Scientist: What surface does this antibody Fv cover on the Campylobacter YopX family protein?

The target is: MKLKDFDFRIWTGNKFTKQNDFKGYANGLDEYVCEIELWTGYFDKNGNKIYENDILKNVFLDEIYYITRNDTYKLVEIIIYDKDCSNNLYREKESAGIRLLEIFGSNKNMSVIGNIHENADLLGE

The starting binder is: VH: QVQLVQSGAEVKKPGASVKVSCKASGYNFTSFILNWMRQAPGQGLEWMGWINPYKGTTKYADKFQGRVTFTLDTSISTAYMELSRLRSDDTAVYYCARARGSNRPFEYWGQGTLVTVSS VL: DVVMTQSPLSLPVTLGQPASISCRSSQSLSSDIARFGIHWYLQKPGQSPQLLIYKLPLRFSGVPDRFSGSGSGTDFTLKISRVEAEDVGVYYCMQGVQELLTFGQGTKLEIK

Co-folded model of the target and the binder:
């Protein structure tokens, strides 16, 4: 399987970089912790691709989703945050798999509102 | 563990009032909405309304507006439903239930409180 | 007010056979929005109601996968692929789309 067969983005520790830039400058990235973040195969309501480490809002359910990866099984894991009566976010005990994006209609009902690297505050942390 | 424990069965005469309690444990009482339902013998569930324990705000179903009052004692994590001017058709099991938030399902239910209204 | 109408009201089923319960709302709702506000409960004999399906079609924790929900628009369905003895009870749909919440009338499932 070749690298060009994947749709992904790279977090260099301080910015995102393109796949082509990564191939051309791989030796220059030795000094940084790089994260490869795969496209989930789904889009939000605005046509944006949904990547691993993205943070989404469900506009109808008023829920927040953090798209992450389960370290044990290396599968997409979606952490769900809801609001309590004081309007504080709380993390639901159970997480969901990638099919939540299909079941809840990500391209109709969700917007990418940030990512964990730049917008961790959106999870109330 | 989340628990909702309701007060015991009551027998009332028409025209009286009843106050049913719902004591919550296993979670932060003010963080989640409590709903009240009733179920007449052999009949279906009927939603009466909700109370937001953080804001103290309430919503009552139109049928019960003017006869029902929801109150709280947050110091003992307890909600109350008071129904006034009781009639024989108010005979029912009354339930409290916790929702995750507005327009959310009722995940946890109390055991129910039988209120019998008879002359 | 949204009226939720269930059918059938009585559902005798042979053990191991499938069962299907219908719930219809009195007001037209978009299929995507409406199903997010549809929830299903089971009240077993002598017990308080328990949540089965929420934000159609999600199953609540501990609910067996023989239970499934579907639907769009005004028509929603709860299905049991193979009825077991423990499934006996009254099934209720509830809408939470509007500010005033409403239950269906209930469907009593019995083993014949």
């Amino acid at each position: 399987m070749k690298l060009k067969d994947f749709d992904f983005r790279i977090w260099t520790g301080n910015k995102f970089t393109k796949q082509n830039d990564f191939k051309g400058y791989a030796n220059g990235l030795d000094e940084y912790v790089c994260e490869i973040e795969l496209w989930t195969g789904y889009f939000d309501k605005n046509g944006n691709k949904i990547y691993e480490n993205d943070i989404l809002k469900n506009v109808f359910l008023d829920e927040i989703y953090y798209i992450t990866r389960n370290d044990t099984y290396k599968l997409v894991e979606i952490i769900i945050y809801d609001k309590d009566c004081s309007n504080n976010l709380y993390r639901e005990k159970e997480s969901a798999g990638i099919r939540l994006l299909e079941i809840f209609g990500s391209n109709k009902n969700m917007s990418v509102i940030g990512n964990i690297h730049e917008n961790a505050d959106l999870l109330g942390e | 563990q989340v628990q909702l424990v309701q007060s015991g069965a009551e027998v009332k005469k028409p025209g009286a009032s009843v106050k049913v309690s719902c004591k919550a444990s296993g979670y932060n009482f003010t963080s989640f909405i409590l709903n009240w339902m009733r179920q007449a013998p052999g009949q279906g569930l009927e939603w009466m309304g909700w109370i937001n324990p953080y804001k103290g705000t309430t919503k009552y179903a139109d049928k019960f507006q003017g006869r029902v009052t929801f109150t709280l004692d947050t110091s003992i994590s307890t909600a109350y439903m008071e129904l006034s001017r009781l009639r024989s058709d108010d005979t029912a099991v009354y339930y409290c239930a916790r929702a995750r938030g507005s327009n959310r399902p009722f995940e946890y239910w109390g055991q129910g409180t039988l209120v019998t209204v008879s002359s | 007010d949204v009226v939720m109408t269930q059918s059938p009201l009585s559902l005798p089923v042979t053990l191991g056979q499938p069962a299907s319960i219908s719930c219809r709302s009195s007001q037209s709702l978009s299929s995507d929005i409406a199903r997010f506000g549809i929830h299903w409960y089971l009240q077993k004999p002598g017990q308080s109601p328990q949540l089965l399906i929420y934000k159609l079609p999600l199953r609540f924790s501990g609910v067996p996968d023989r239970f499934s929900g579907s639907g769009s628009g005004t028509d929603f369905t709860l299905k049991i692929s193979r009825v077991e003895a423990e499934d006996v009870g009254v099934y209720y749909c509830m809408q939470g789309v509007q500010e005033l919440l409403t239950f269906g009338q209930g469907t009593k499932l019995e083993i014949k």

Colleague: The light chain covers a hydrophobic patch of target Phe60, Leu61, Ile103 and Phe104. The heavy chain meets target Cys85, Tyr90 and several acidic residues. Binder residues are marked heavy or light, and numbering is sequential along each chain. All structures and outcomes here are computed, with none confirmed by experiment.

Scientist: Take glutamine in place of heavy Ser31, which contacts target Asp84 and Cys85, and aspartate in place of light Leu58, which rests on target Phe104. Is this variant a stronger binder?

Colleague: No, it's predicted to bind about as well, so the start remains the running best. Heavy Gln31 keeps serine's contacts, while light Asp58 meets target Gly97 and Arg99 in a shifted pose. New hydrogen bonds may offset lost salt bridges to target Glu63.

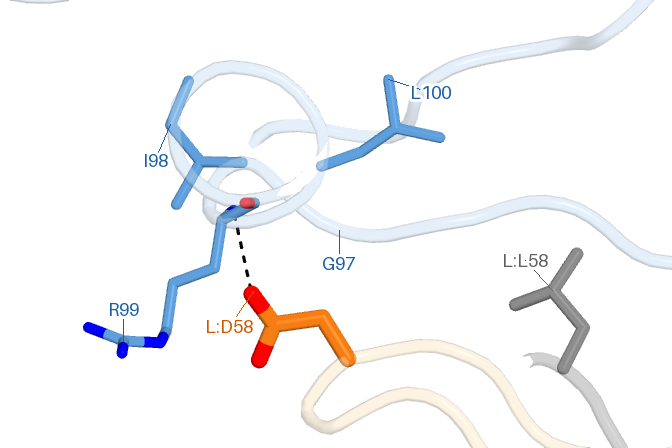
Aspartate (orange) in place of light Leu58 (gray, overlaid on the new pose), with target Gly97 to Leu100 (blue). Throughout, dashed lines are the polar contacts of just the one model drawn; the discussion ignores those that don't recur across predictions.

Scientist: Consider glutamate in place of light Asp32, which grazes target Lys108 and Asn109, and glutamine in place of light Ile33, which touches target Phe60. Does affinity go up or down?

Colleague: Up, by prediction, making this the running best. Light Glu32 has no stable contact, but light Gln33 keeps target Phe60 and hydrogen-bonds to Asn109. That amide may help, though the substitutions aren't separated.

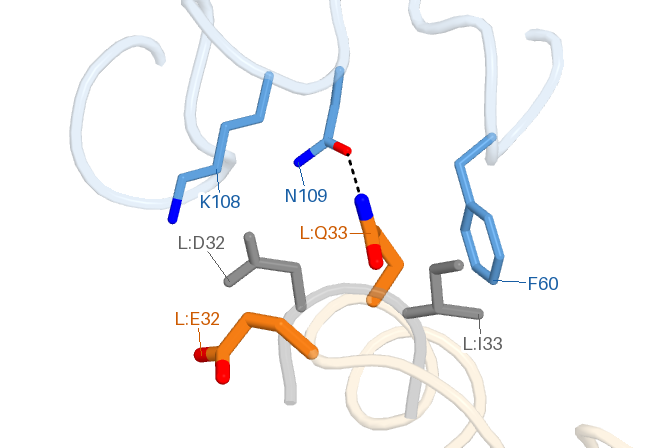
Glutamate and glutamine in place of light Asp32 and Ile33, with target Phe60, Lys108 and Asn109.

Scientist: Heavy Lys55 brushes target Cys85, and light Tyr54, in the framework, brushes target Glu92. Are serine and arginine in their respective places likely to make the binder stickier?

Colleague: No, it's predicted to be less sticky. Heavy Ser55 loses contact, while light Arg54 forms a salt bridge with target Glu92. Perhaps that pairing doesn't repay the cost of shedding water.

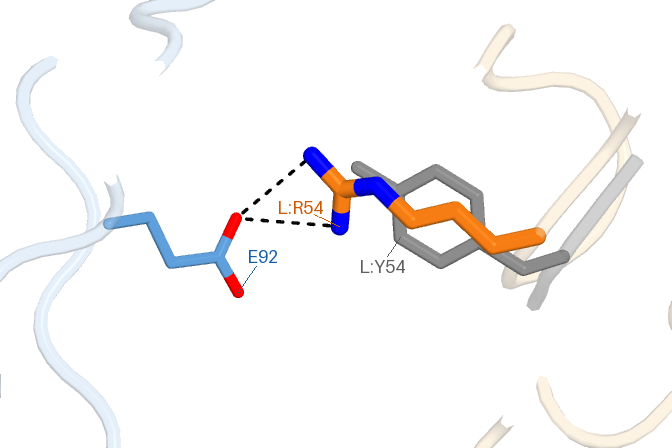
Arginine in place of light Tyr54, with target Glu92.

Scientist: Is binding stronger with valine in place of heavy Ile33, which skims target Cys85, and arginine in place of light Leu58, which lies against target Leu100 and Phe104?

Colleague: No, it's modelled as weaker. Heavy Val33 meets target Cys85, and light Arg58 pairs with target Glu92, keeping Phe104 but leaving Leu100. A charge may suit that hydrophobic spot poorly.

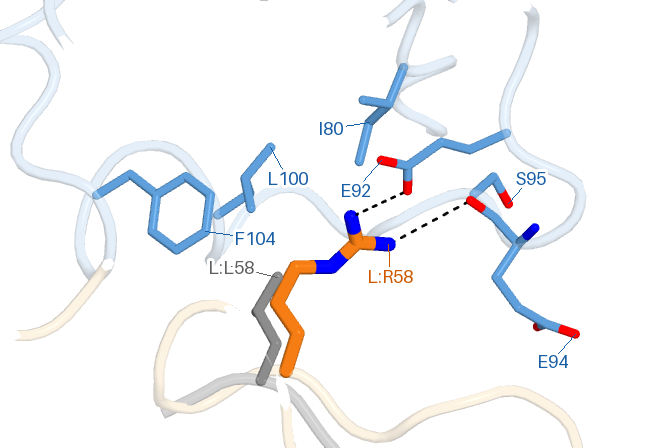
Arginine in place of light Leu58, with target Glu92, Leu100 and Phe104.

Scientist: Light Arg35 hydrogen-bonds to target Ile103's backbone. Which way does affinity move with methionine in its place, plus lysine in place of light Tyr54, beside target Glu92?

Colleague: Down, in the prediction. Light Met35 touches target Phe104 and light Lys54 pairs with target Glu92, but light Gln33 loses target Phe60 and Asn109, a plausible cost.

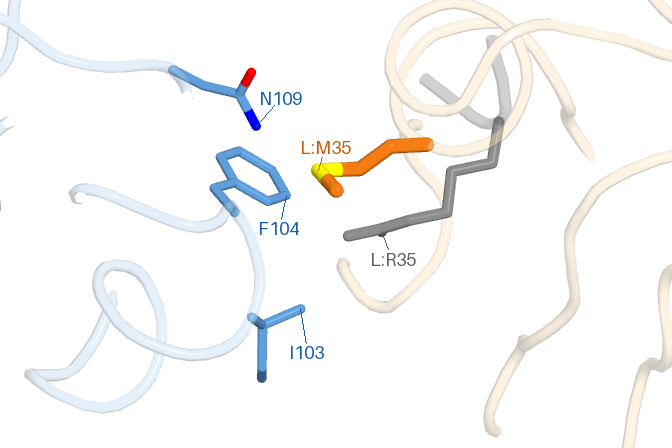
Methionine in place of light Arg35, with target Ile103, Phe104 and Asn109.

Scientist: Take threonine in place of heavy Ala99, which has no stable contact, and leucine in place of light Ala34, which grazes target Phe60. Likely stickier?

Colleague: No, less sticky is the expectation. Neither new residue engages the target. The effect may be indirect, since heavy Asn52 leaves target Cys85 and light Gln33 leaves target Asn109.

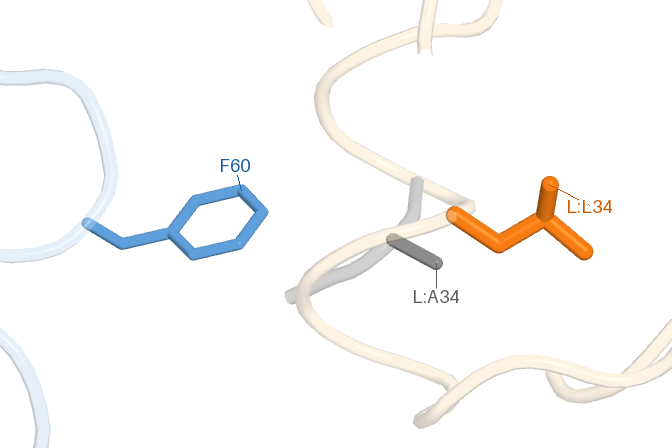
Leucine in place of light Ala34, with target Phe60.

Scientist: Does tyrosine in place of light Ala34, by target Phe60, with arginine in place of light Tyr54, by target Glu92, give a stronger binder?

Colleague: No, it's predicted to be much weaker. The arginine makes its salt bridge, but the tyrosine finds no partner. Light Gln33 again loses target Asn109, suggesting a disturbed loop.

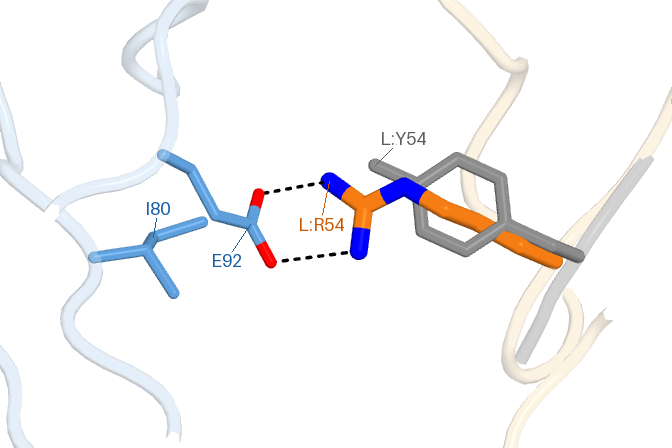
Arginine in place of light Tyr54, with target Ile80 and Glu92.

Scientist: I'd welcome your opinion on methionine in place of heavy Ser31, which contacts target Asp84 and Cys85, with serine in place of heavy Arg98, which lacks a target partner. Up or down?

Colleague: Sharply down in computed affinity. The binder can't be placed reliably, so contacts offer no explanation.

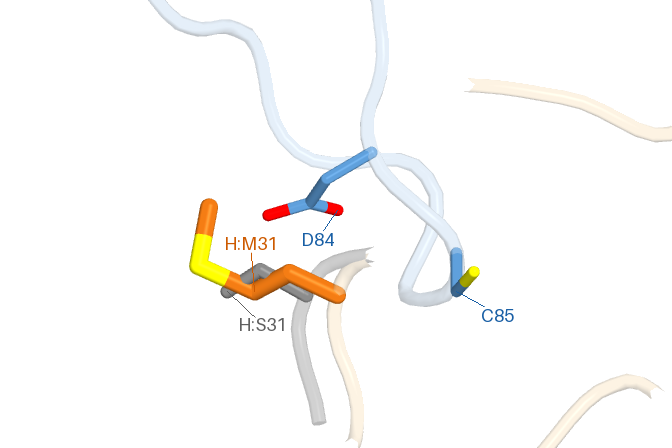
Methionine in place of heavy Ser31, with target Asp84 and Cys85.

Scientist: In CDR-H2, heavy Pro53 skims target Cys85, and heavy Tyr54 covers target Cys85 and Ser86. Is leucine in place of each likely to be stickier?

Colleague: No, it's predicted to be far less sticky, with no dependable pose. The loop may need proline's rigidity, tyrosine's flat ring, or both.

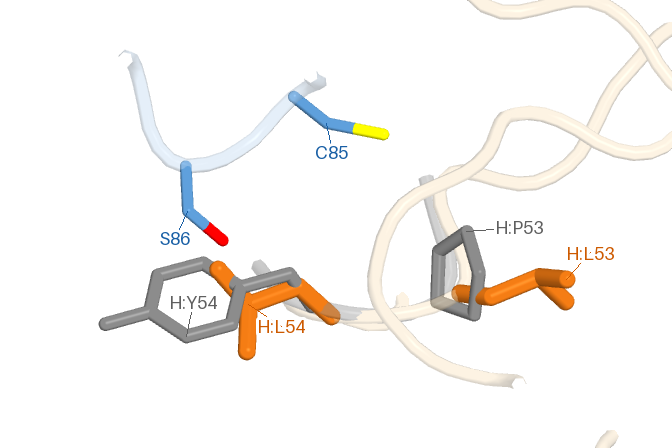
Leucines in place of heavy Pro53 and Tyr54, with target Cys85 and Ser86.

Scientist: Is the design stronger with glycine in place of heavy Ser102, which has no lasting contact, and threonine in place of light Ala34, near target Phe60?

Colleague: No, it's computed to be weaker. Neither new residue holds the target, and light Gln33 loses target Asn109, which may contribute.

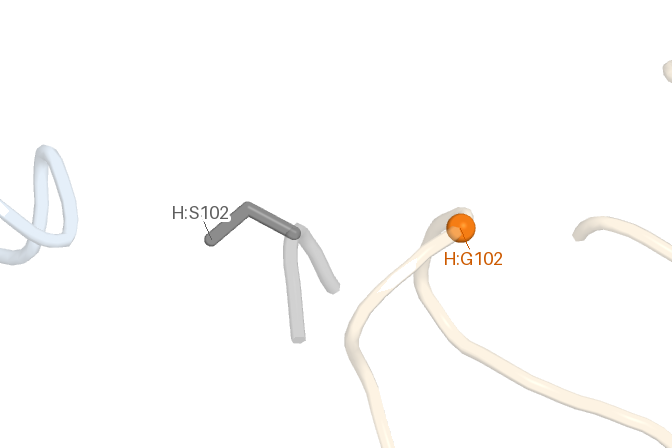
Glycine in place of heavy Ser102, with the old binder overlaid on the new pose and no target residue close enough to draw.

Scientist: Consider glycine in place of heavy Pro53, beside target Cys85, and serine in place of heavy Arg100, which forms a salt bridge with target Glu92. Does affinity rise or fall?

Colleague: It's predicted to fall. Heavy Gly53 has no stable contact, and heavy Ser100 hydrogen-bonds to target Asp82 and Tyr90. Those bonds may not compensate for a lost charge pair and a looser loop.

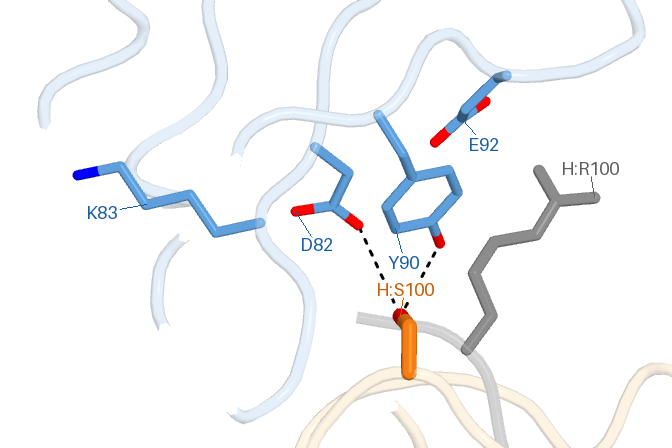
Serine in place of heavy Arg100, with target Asp82, Tyr90 and Glu92.

Scientist: Would lysine in place of heavy Phe32, against target Tyr90, and glutamate in place of light Ser61, against target Glu94, make it stickier?

Colleague: No, it's expected to be about unchanged, so neither is kept. Heavy Lys32 still touches target Tyr90 and adds a hydrogen bond, perhaps offset by repulsion between light Glu61 and target Glu94.

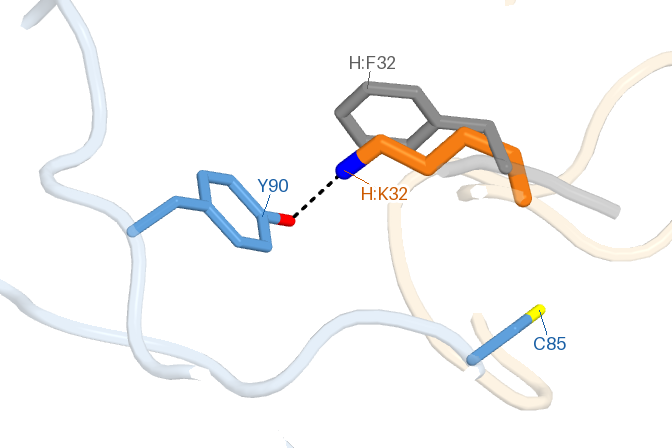
Lysine in place of heavy Phe32, with target Cys85 and Tyr90.

Scientist: Take valine in place of heavy Arg98, which lacks a target partner, and phenylalanine in place of light Pro57, which rests on target Ile103. A stronger binder?

Colleague: No, weaker as modelled. Light Phe57 reaches target Phe104 and the pose shifts. New polar contacts form, but heavy-chain packing against target Cys85, Tyr90 and Glu92 diminishes, possibly because the larger ring displaces the binder.

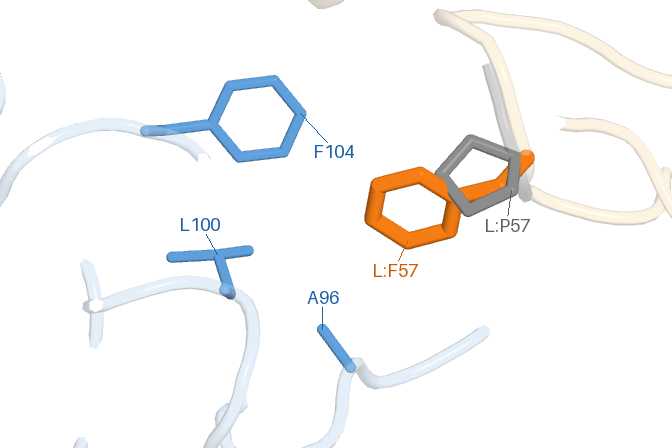
Phenylalanine in place of light Pro57, with the old binder overlaid on the new pose, beside target Ala96, Leu100 and Phe104.

Scientist: What of alanine in place of heavy Asn103, which has no stable contact, and glutamine in place of light Phe36, which touches target Phe60, Leu61 and Phe104? Up or down?

Colleague: Up in predicted affinity, and this becomes the running best. Heavy Ala103 meets target Leu61. Light Gln36 retains the ring's partners and hydrogen-bonds to target Asn58, while light Tyr54 bonds to target Glu92 and Glu94. These gains seem to outweigh losses such as light Arg35's hydrogen bond.

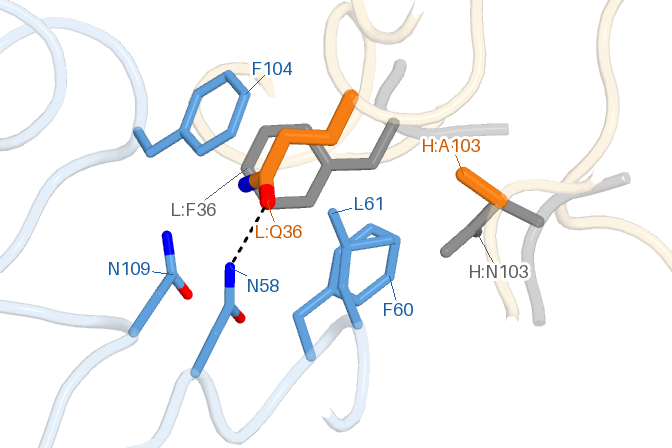
Glutamine in place of light Phe36 and alanine in place of heavy Asn103, with target Asn58, Phe60, Leu61 and Phe104.

Scientist: Consider leucine in place of light Ala34, now out of contact, and methionine in place of light Gln36, which meets target Asn58 and the hydrophobic patch. Likely stickier?

Colleague: Yes, predicted stickier, so both are kept. Light Met36 gives up target Asn58 but touches Phe60, Leu61, Phe104 and Asn109. Light Leu29 gains target Phe60, and heavy Ile33 gains target Cys85. Flexible, nonpolar methionine may fit the patch well. Light Leu34 has no stable contact and also appears in a losing design, so its role is unclear.

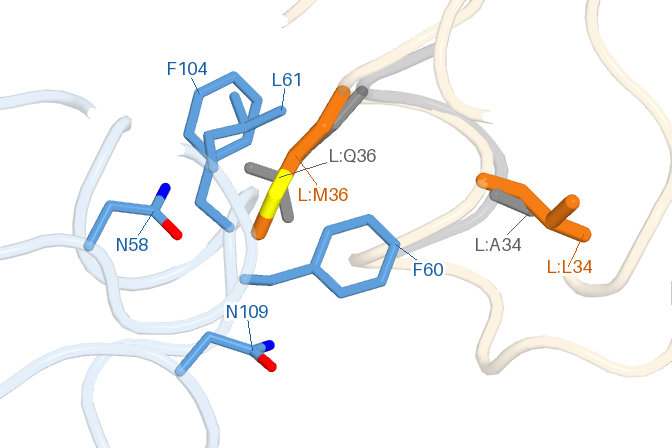
Leucine and methionine in place of light Ala34 and Gln36, with target Phe60, Leu61, Phe104 and Asn109.

Scientist: Which design is best overall?

Colleague: This last one, predicted to bind far better than the start. It carries heavy Ala103 and light Glu32, Gln33, Leu34 and Met36.

Its sequence is: VH: QVQLVQSGAEVKKPGASVKVSCKASGYNFTSFILNWMRQAPGQGLEWMGWINPYKGTTKYADKFQGRVTFTLDTSISTAYMELSRLRSDDTAVYYCARARGSARPFEYWGQGTLVTVSS VL: DVVMTQSPLSLPVTLGQPASISCRSSQSLSSEQLRMGIHWYLQKPGQSPQLLIYKLPLRFSGVPDRFSGSGSGTDFTLKISRVEAEDVGVYYCMQGVQELLTFGQGTKLEIK

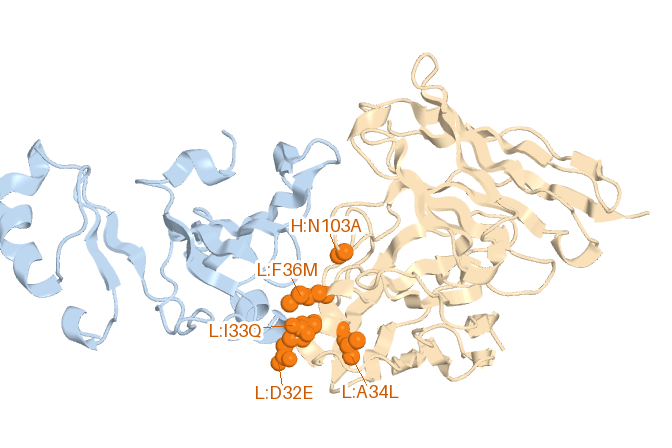
The final complex, with the target pale blue, the binder pale orange and changed side chains as orange spheres.

Scientist: What does this target want from a binder?

Colleague: The substitutions come in pairs, so individual credit is tentative. On the hydrophobic patch, the predictions favor a flexible nonpolar side chain at light 36 and a small one at heavy 103, with an amide at light 33 reaching target Asn109. They favor keeping heavy Arg100 and light Tyr54 against target Glu92 and Glu94, and heavy Ser31, Pro53 and Tyr54 around target Cys85. They disfavor designs that replace heavy Arg98, enlarge light 57, or put positive charge at light 54 or 58, even when a salt bridge forms.